Mutating a nanobody against a Halomonas AbiEi domain protein

Our target is a transcriptional regulator from Halomonas that contains an AbiEi antitoxin N-terminal domain. Here is its sequence, which may cover just one domain: MQVSIPERAVLEWIAVTPNKLLFSSELVDAFGGLNTLRPRRLQVLLEGCRSVRTKRAFLVLARHAGHAWYGRLEPRRLDLGKGKRQLCQGGKLDREYHVTVPEEFLHAD

And here is our starting binder, a 123-residue nanobody: QVQLQESGGGLVQAGSSLRLACAATGSSFRVIAFGWYRQAPGKQRGMVAIINLSGGTNYADSVKGRFTISRDNAKNTVYLQMNSLKPEDTATYYCHAVVLYERGGQIHAASYWGQGTQVTVSS

The two are predicted to dock like this:
């Protein structure tokens, strides 16, 4: 009856997506269509995820997509690792998740 | 469930070509991303190429210009055309798919690996 939840599949999809595809319009559009993800379930999955890169990439994309469920996540409770990471060439450092991303994906002040 | 079946592996000489295929079978599913990975003995499995639902592709730098990923949505099948093969391409090649199921108005998803197909390139 039940296979896997959409929240897990999305994280695993991000985990295998190369950096240059993370910010493609195709990926951003798919994120735009994920309006039924459950934040409490997603929070549990993020807390159990060992990939700092996957978590930081997912959170940047989700923040950009602006889904209501993103605002219900608690990123401060996540193990987001230490140090800066690069998700693209020639981007800017996002102050919230400490990853280099294209300028349009930066946190708004 | 969805099952992934790879085919097309074998032993070839350097400079040769091979075409891998991976068919996804099951009921009431949709593959939103296919990928090819490879693993040589003593090494970690690495991504070779990925193709998403909208047809976007990406390749590892080591295979760019030599390998081409493609998919046939009607057959739920992904292909990897491998040209100009080198001994360093020797590995077990695995198919990977992100699959979504729709159940009770919710989207359900799973990730599947094939059993692998051996590619051996001799000099």
């Amino acid at each position: 009856m039940q296979v896997s939840i959409p929240e897990r599949a999305v994280l695993e999809w991000i985990a295998v997506t190369p950096n240059k595809l993370l910010f493609s319009s195709e990926l951003v559009d798919a994120f735009g269509g994920l309006n039924t993800l459950r934040p409490r379930r997603l929070q549990v999955l993020l807390e159990g995820c060992r990939s700092v890169r996957t978590k930081r990439a997912f959170l940047v994309l989700a923040r950009h997509a602006g889904h209501a469920w993103y605002g219900r996540l608690e990123p401060r409770r996540l193990d987001l690792g230490k140090g800066k990471r690069q998700l693209c060439q020639g981007g800017k450092l996002d102050r919230e998740y400490h990853v280099t991303v294209p300028e349009e994906f930066l946190h708004a002040d | 469930q969805v099952q992934l079946q790879e085919s097309g592996g074998g032993l070839v000489q350097a400079g040769s070509s091979l075409r891998l295929a991976c068919a996804a079978t099951g009921s009431s599913f949709r593959v939103i991303a296919f990928g090819w990975y490879r693993q040589a003995p003593g090494k970690q499995r690495g991504m070779v190429a990925i193709i998403n639902l909208s047809g976007g592709t990406n390749y590892a730098d080591s295979v760019k210009g030599r390998f081409t990923i493609s998919r046939d949505n009607a057959k739920n099948t992904v292909y990897l055309q491998m040209n100009s093969l080198k001994p360093e391409d020797t590995a077990t090649y695995y198919c990977h798919a992100v699959v979504l199921y729709e159940r009770g108005g919710q989207i359900h998803a799973a990730s599947y690996w094939g059993q692998g197909t051996q590619v051996t390139v001799s000099s």

The site is largely helical. On the target, it offers the nonpolar side chains of P6, A9, W13, V16, L21 and A30, along with charged E12, K20 and E26, while loops contribute P18, L34, N35 and T36. At the outset, the nanobody's CDR2 loop rests I50 on target V16, S54 on target E26 and N58 on target P18, and its CDR3 loop sets V98 against target W13. Numbering runs sequentially along each chain and follows no antibody scheme.

Every structure and binding outcome we discuss is computed, with nothing measured. Each variant is made from the best design so far, which I call the working design, and every mutation is in the binder.

1. We begin with Y101H, A110L and S111G, all in CDR3. Versus the working design, this variant is predicted to bind about equally well. Binder positions 101 and 111 have no consistent partner before or after. The pose shifts, and position 110 exchanges a glancing contact with target V3 and S4 for one with target A9. The larger leucine finds little to pack against, and we keep the starting design.

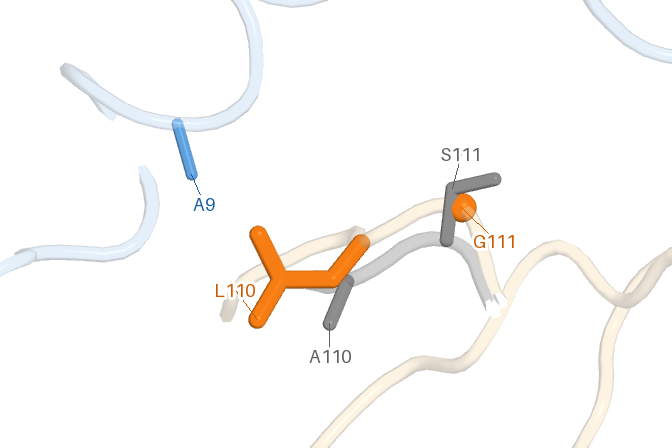
A110L and S111G near target A9, with the old binder laid onto the new pose; old side chains are gray, new ones orange and target residues blue. Only one of the repeated predictions is pictured each time, with dashes for its possible hydrogen bonds; the description keeps to bonds found in a majority of the models.

2. Next is S111D alone. In comparison to the working design, this binder shows a loss of predicted affinity. The serine has no stable target contact, and the aspartate variant cannot be placed reliably, so contacts give us no direct explanation. One possibility is that the new negative charge is unwelcome near target E12. We discard the mutation.

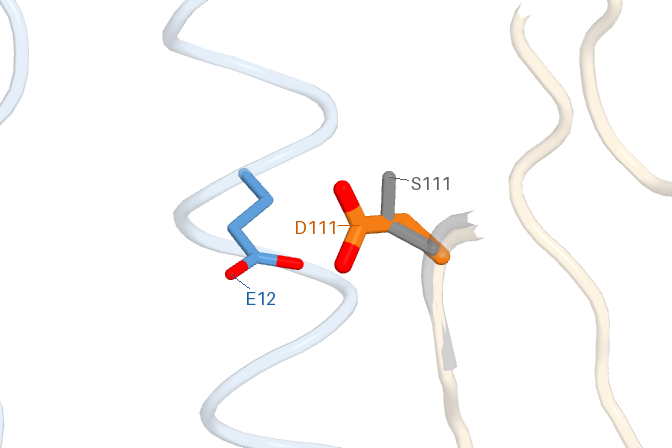
S111D and target E12, with the variant laid onto the earlier design's pose.

3. The thing to know about Q106G, H108Y and S111T is that together they leave the predicted interaction about where it is. In a shifted pose, binder position 106 grazes target T36 instead of R38. Y108 packs against target P6, which the histidine only skims, and T111 gains a contact with target W13. These CDR3 contacts look attractive, but they bring no net benefit, and the working design stays.

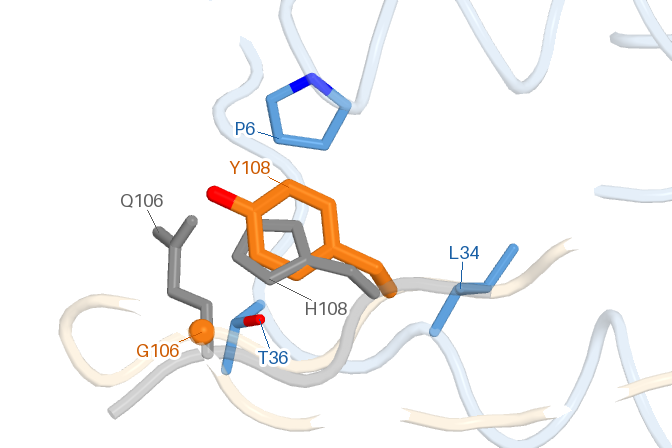
H108Y and Q106G with target P6, L34 and T36, the old binder laid onto the new pose.

4. Now we try I107A in CDR3. Versus the working design, it is expected to be a comparable binder. The isoleucine only brushes target P6, and after a shift in pose the alanine only brushes target L34 and T36. Elsewhere, binder A33 comes to rest on target E26. Presumably so loosely engaged an isoleucine has little to lose. We leave it in place.

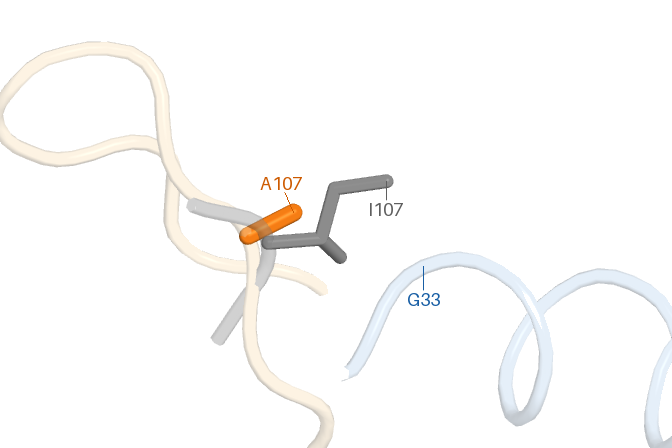
I107A near target G33, with the old binder laid onto the new pose.

5. This variant combines N58D in CDR2 with Q106S and A109P in CDR3. In comparison to the working design, it shows a gain in predicted affinity. The pose shifts. D58 retains the asparagine's contact with target P18 and adds packing and a salt bridge with target K20. S106 hydrogen-bonds to target N35, where the glutamine merely grazes target R38. P109 settles against target P6 and L34, replacing the alanine's faint contacts near the target's N-terminus.

Elsewhere, binder I107 forms a backbone-to-backbone hydrogen bond with target G33, while binder Q1 and L53 meet target M1 and E26, respectively. Proline may both stiffen the loop and suit this nonpolar patch, but we cannot divide the credit. All three mutations enter the working design.

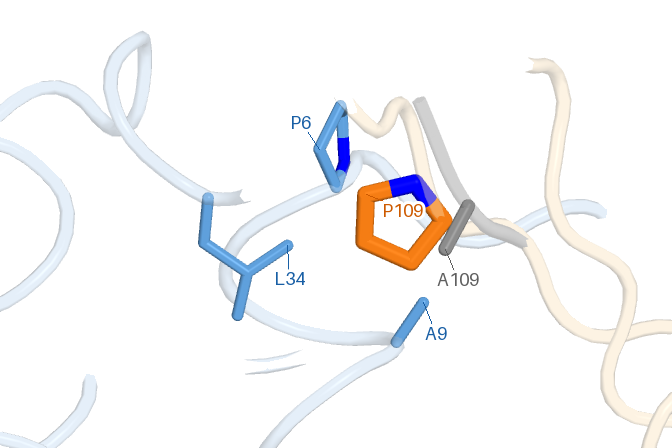
A109P with target P6, A9 and L34, the old binder laid onto the new pose.

6. Consider L100V, P109F and S111A, all in CDR3. The thing to know is that they greatly weaken the predicted interaction. In the working design, L100 lightly touches target A30, P109 lies against target P6 and L34, and S111 now hydrogen-bonds to target E12. The variant has no trustworthy pose. Alanine lacks the hydroxyl for that bond, and phenylalanine may be too bulky for the proline's place, though any of the mutations could contribute. We keep none.

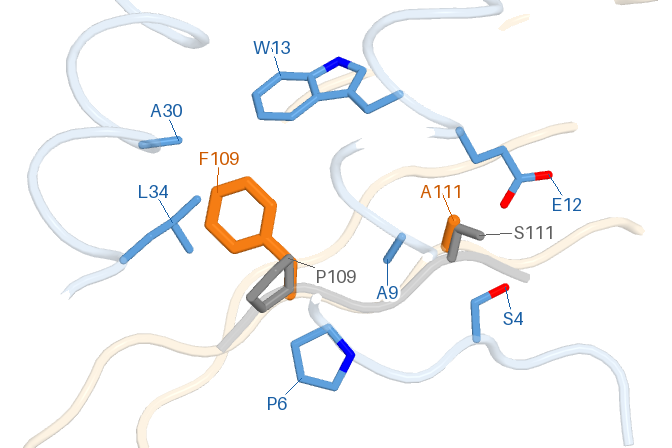
P109F and S111A with target residues including P6, A9, E12 and L34.

7. We move to CDR1 for I32L. Versus the working design, this variant is predicted to be the weaker binder. I32 packs against target W13, whereas with leucine the binder's placement becomes uncertain. These side chains have the same size and similar hydrophobicity, so the likely issue is shape: isoleucine branches closer to the backbone, which may fit better beside the tryptophan. We retain I32.

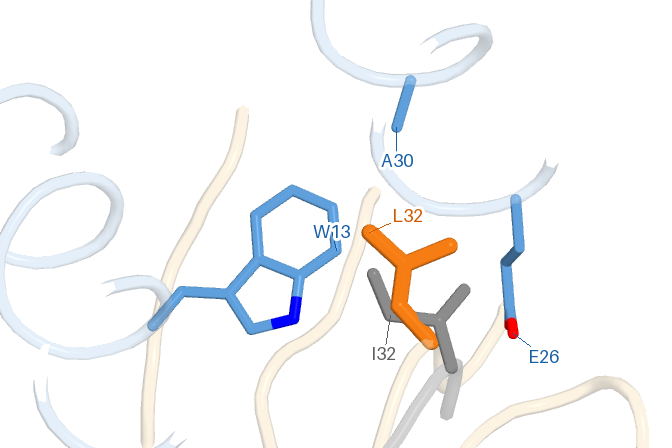
I32L with target W13, E26 and A30.

8. Here is I107A again, now in a design where the isoleucine packs against target G33 and L34. In comparison to the working design, it shows essentially no change in predicted affinity. Alanine gives up target L34 but preserves both the packing and the backbone hydrogen bond with target G33. Binder Q1 also leaves target M1. This suggests that the isoleucine's bulk is dispensable while the backbone stays paired. The working design is unchanged.

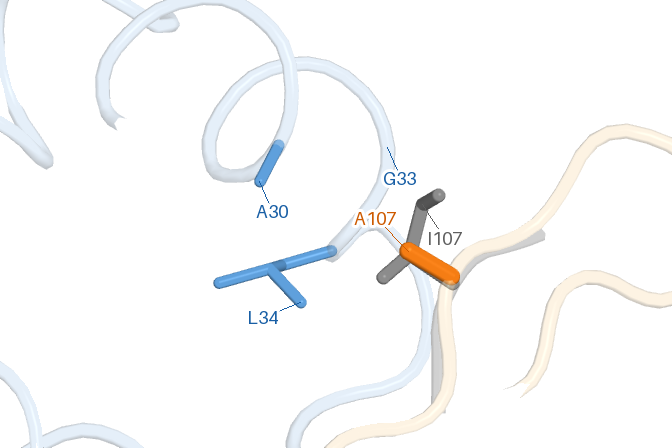
I107A with target A30, G33 and L34.

9. The point about S54R, in CDR2, is that it leaves the modelled binding strength much the same. S54 hydrogen-bonds to target E26 through both backbone and side chain. Arginine packs against that glutamate instead, with no salt bridge despite the opposite charges, and binder Q1 loses target M1. A positive charge beside a negative one is no guarantee of a gain. We keep the serine.

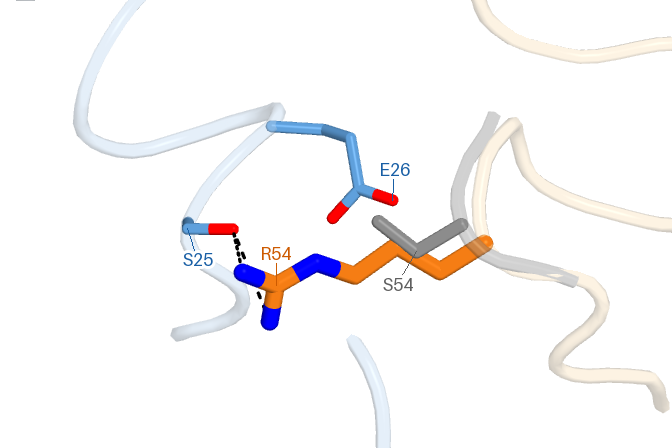
S54R with target S25 and E26.

10. Also in CDR2, we have N52R. Versus the working design, this variant is predicted to be about as good a binder. The asparagine skims target L21, S24 and E26. Arginine reaches target P18 and hydrogen-bonds to the backbone of target V16. Binder R30 gains a salt bridge with target E26, while binder L53 and Q1 lose their packing. The gains and losses may cancel, and we do not carry it forward.

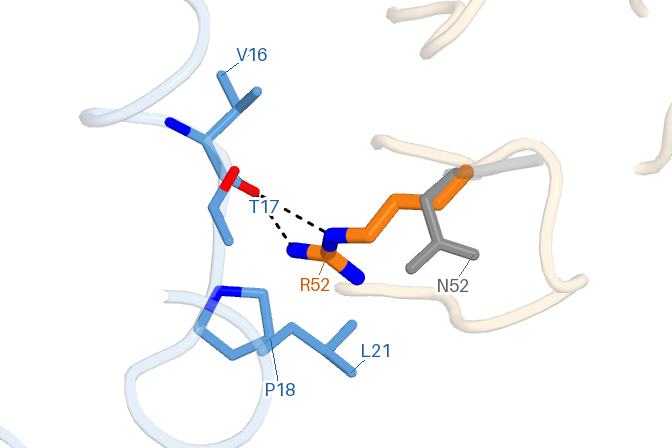
N52R with target V16, T17, P18 and L21, the old binder laid onto the new pose.

11. We return to position 54 with S54Q. Compared with the working design, its computed affinity is about level. Glutamine gives up the serine's hydrogen bonds and hardly reaches target E26. Binder N52 gains packing against target L21, while binder L53 and Q1 lose theirs. Taken with the arginine result, this suggests that the serine's bonds are not essential. Our working design stands.

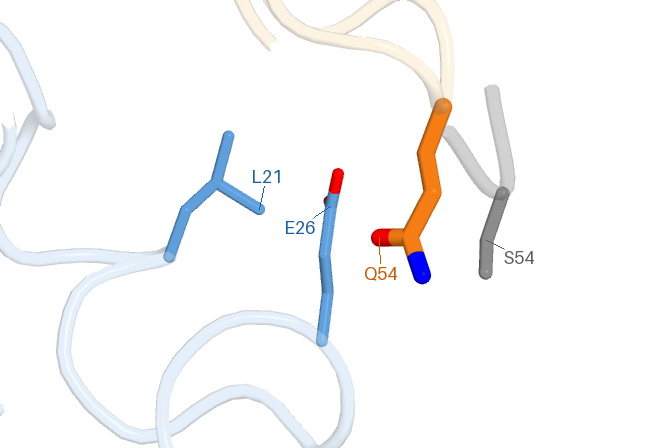
S54Q with target L21 and E26.

12. The thing to know about A33Y, in CDR1, is that it makes little difference to predicted binding. Alanine scarcely meets target W13, whereas tyrosine lies against target W13 and V16. Binder L53 adds a backbone hydrogen bond to target E26, binder S111 picks up target A9, and binder Q1 leaves target M1. There is evidently room for a ring, but the contacts do not explain why it earns nothing. We stay with alanine.

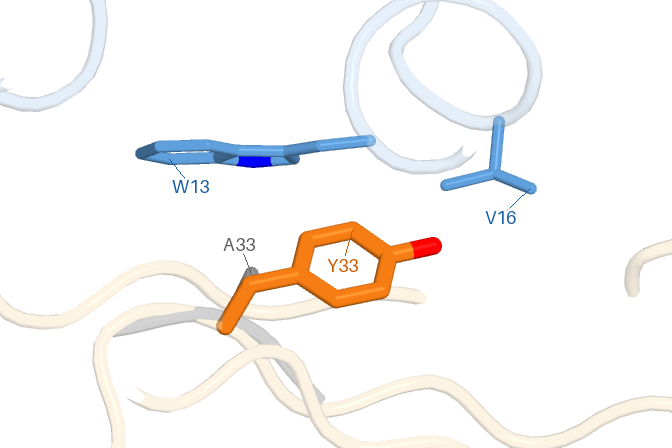
A33Y with target W13 and V16.

13. Back in CDR3, we try S106D. Versus the working design, it is expected to bind about as tightly. Serine hydrogen-bonds to target N35, and aspartate bonds to both target N35 and T36. Binder S111 also gains packing on target A9. This polar loop of the target seems content with either small polar partner, perhaps because the added bond only repays the cost of stripping water from a charge. We keep S106.

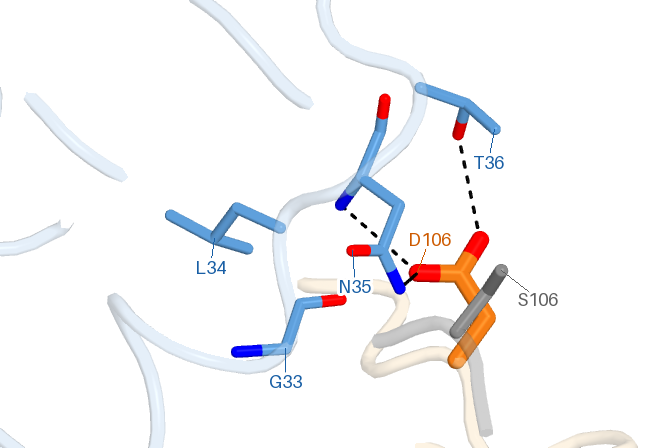
S106D with target G33, L34, N35 and T36.

14. Now take L53Y in CDR2. In comparison to the working design, the binder carrying it shows a gain in predicted affinity. Leucine packs against target E26, yet tyrosine only grazes it, and binder Q1 loses target M1. The contacts do not account for this result, although an effect on the loop's conformation is conceivable. Y53 joins the working design.

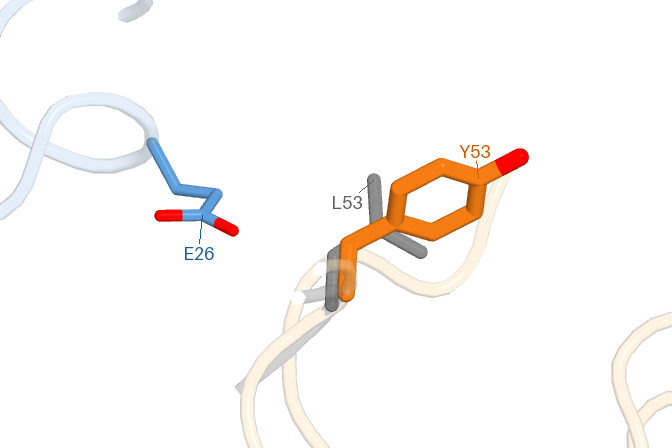
L53Y with target E26.

15. Next door is N52L, and the thing to know is that it greatly strengthens the predicted interaction. In the current working design, N52 touches and hydrogen-bonds to target E26. Leucine sacrifices the bond and packs against both target L21 and E26. A plausible reading is that a nonpolar side chain suits the surface formed by that leucine and the glutamate's carbon stem.

The changes spread further. Binder L100 gains packing on target A30, binder P109 adds target A9, and framework W113 hydrogen-bonds to target E12, although binder D58 loses its salt bridge with target K20. This is a single mutation, so we can give it the credit, and we carry it forward.

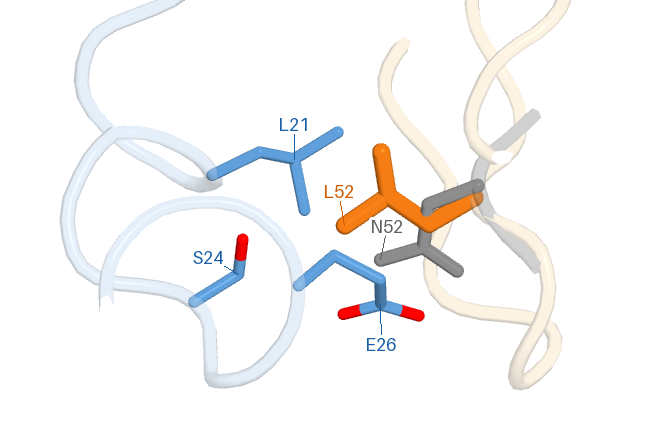
N52L with target L21, S24 and E26.

16. L52N, D58N and P109A restore the starting residues at those positions. Versus the working design, this variant is predicted to be a far weaker binder. N52 only brushes target W13 and E26, in place of the leucine's packing on target L21 and E26. N58 keeps target P18 and bonds to the backbone of target V16, but loses target K20 and L21. A109 loses target L34 and just skims target P6 and A9.

The pose shifts too. Binder Y37 leaves target V16 and binder I32 leaves target E26, while binder I107 gains a backbone hydrogen bond to target T36. Looser packing across the site probably explains the loss, though we cannot apportion it. We reject the variant.

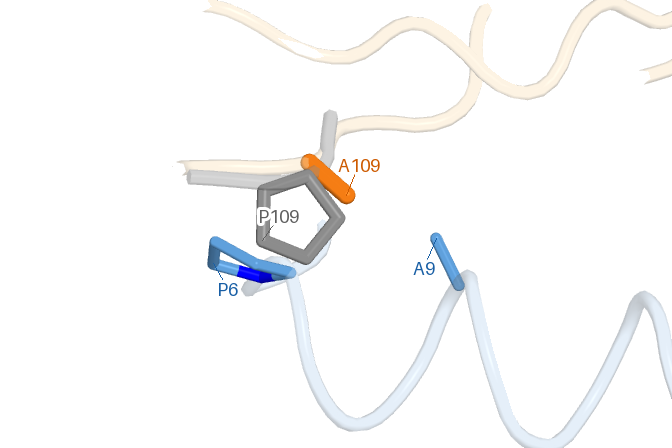
P109A with target P6 and A9, the old binder laid onto the new pose.

17. This variant carries Y53W, S106E and I107L. In comparison to the working design, it shows a large loss of predicted affinity. Tryptophan, like tyrosine, hardly touches target E26. E106 rests on target T36 without the serine's hydrogen bond to target N35. L107 still meets target G33, but loses the backbone bond to it and the packing on target A30 and L34. The tolerated S106D and I107A variants both preserve those bonds, so their loss is a reasonable suspect, but no mutation is isolated here. We adopt none.

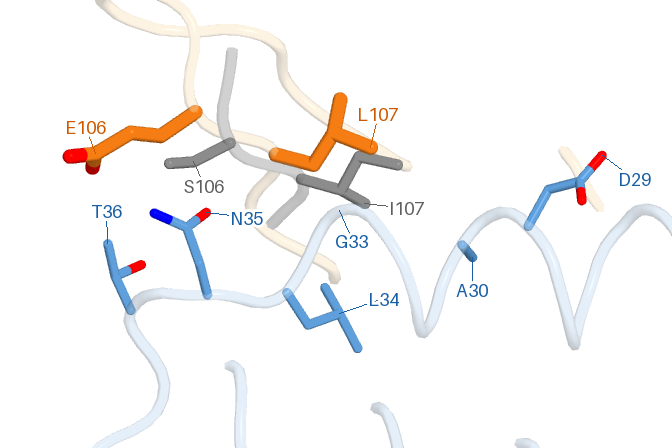
I107L and S106E with target residues including A30, G33, L34, N35 and T36.

Our best design overall is variant 15, which carries N52L, L53Y, N58D, Q106S and A109P. It has a confidently modelled interface and is predicted to bind far better than the start. Here is its sequence: QVQLQESGGGLVQAGSSLRLACAATGSSFRVIAFGWYRQAPGKQRGMVAIILYSGGTDYADSVKGRFTISRDNAKNTVYLQMNSLKPEDTATYYCHAVVLYERGGSIHPASYWGQGTQVTVSS

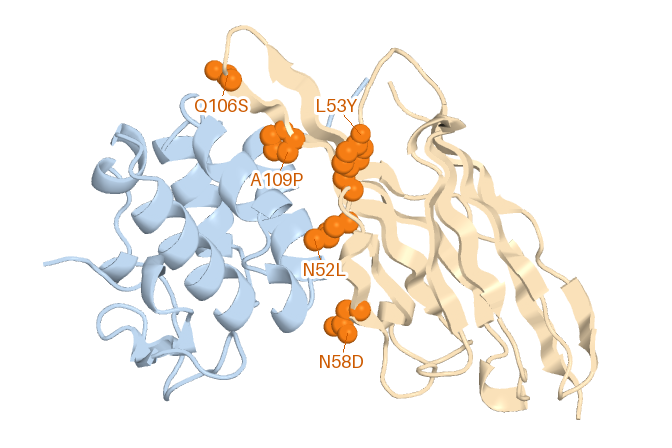
The whole final complex, with the target pale blue, the binder pale orange and the side chains that differ from the start as orange spheres.

So what does this target want? In the binder's CDR2, the predictions favor leucine at 52, against target L21 and E26, which is our clearest single result. They favor tyrosine at 53 for reasons the contacts leave open. Aspartate at 58 lies against target P18, K20 and L21, although its support comes only from combined mutations.

In CDR3, the predictions favor a combination: a short polar residue at 106 bonding to target N35, the backbone of 107 paired with target G33, proline at 109 on target P6, A9 and L34, and serine at 111 bonding to target E12. Nonpolar binder residues I32, V98 and L100 cover target W13, while framework Y37 and W113 hydrogen-bond to the target's V16 backbone and to its E12, respectively.

The predictions argue against leucine at binder position 32, aspartate at 111, and combinations that replace P109 or undo the bonds to target G33 and N35. They give no reward for arginine at binder positions 52 or 54, or for tyrosine at 33, so an added contact alone is a poor reason to expect tighter binding.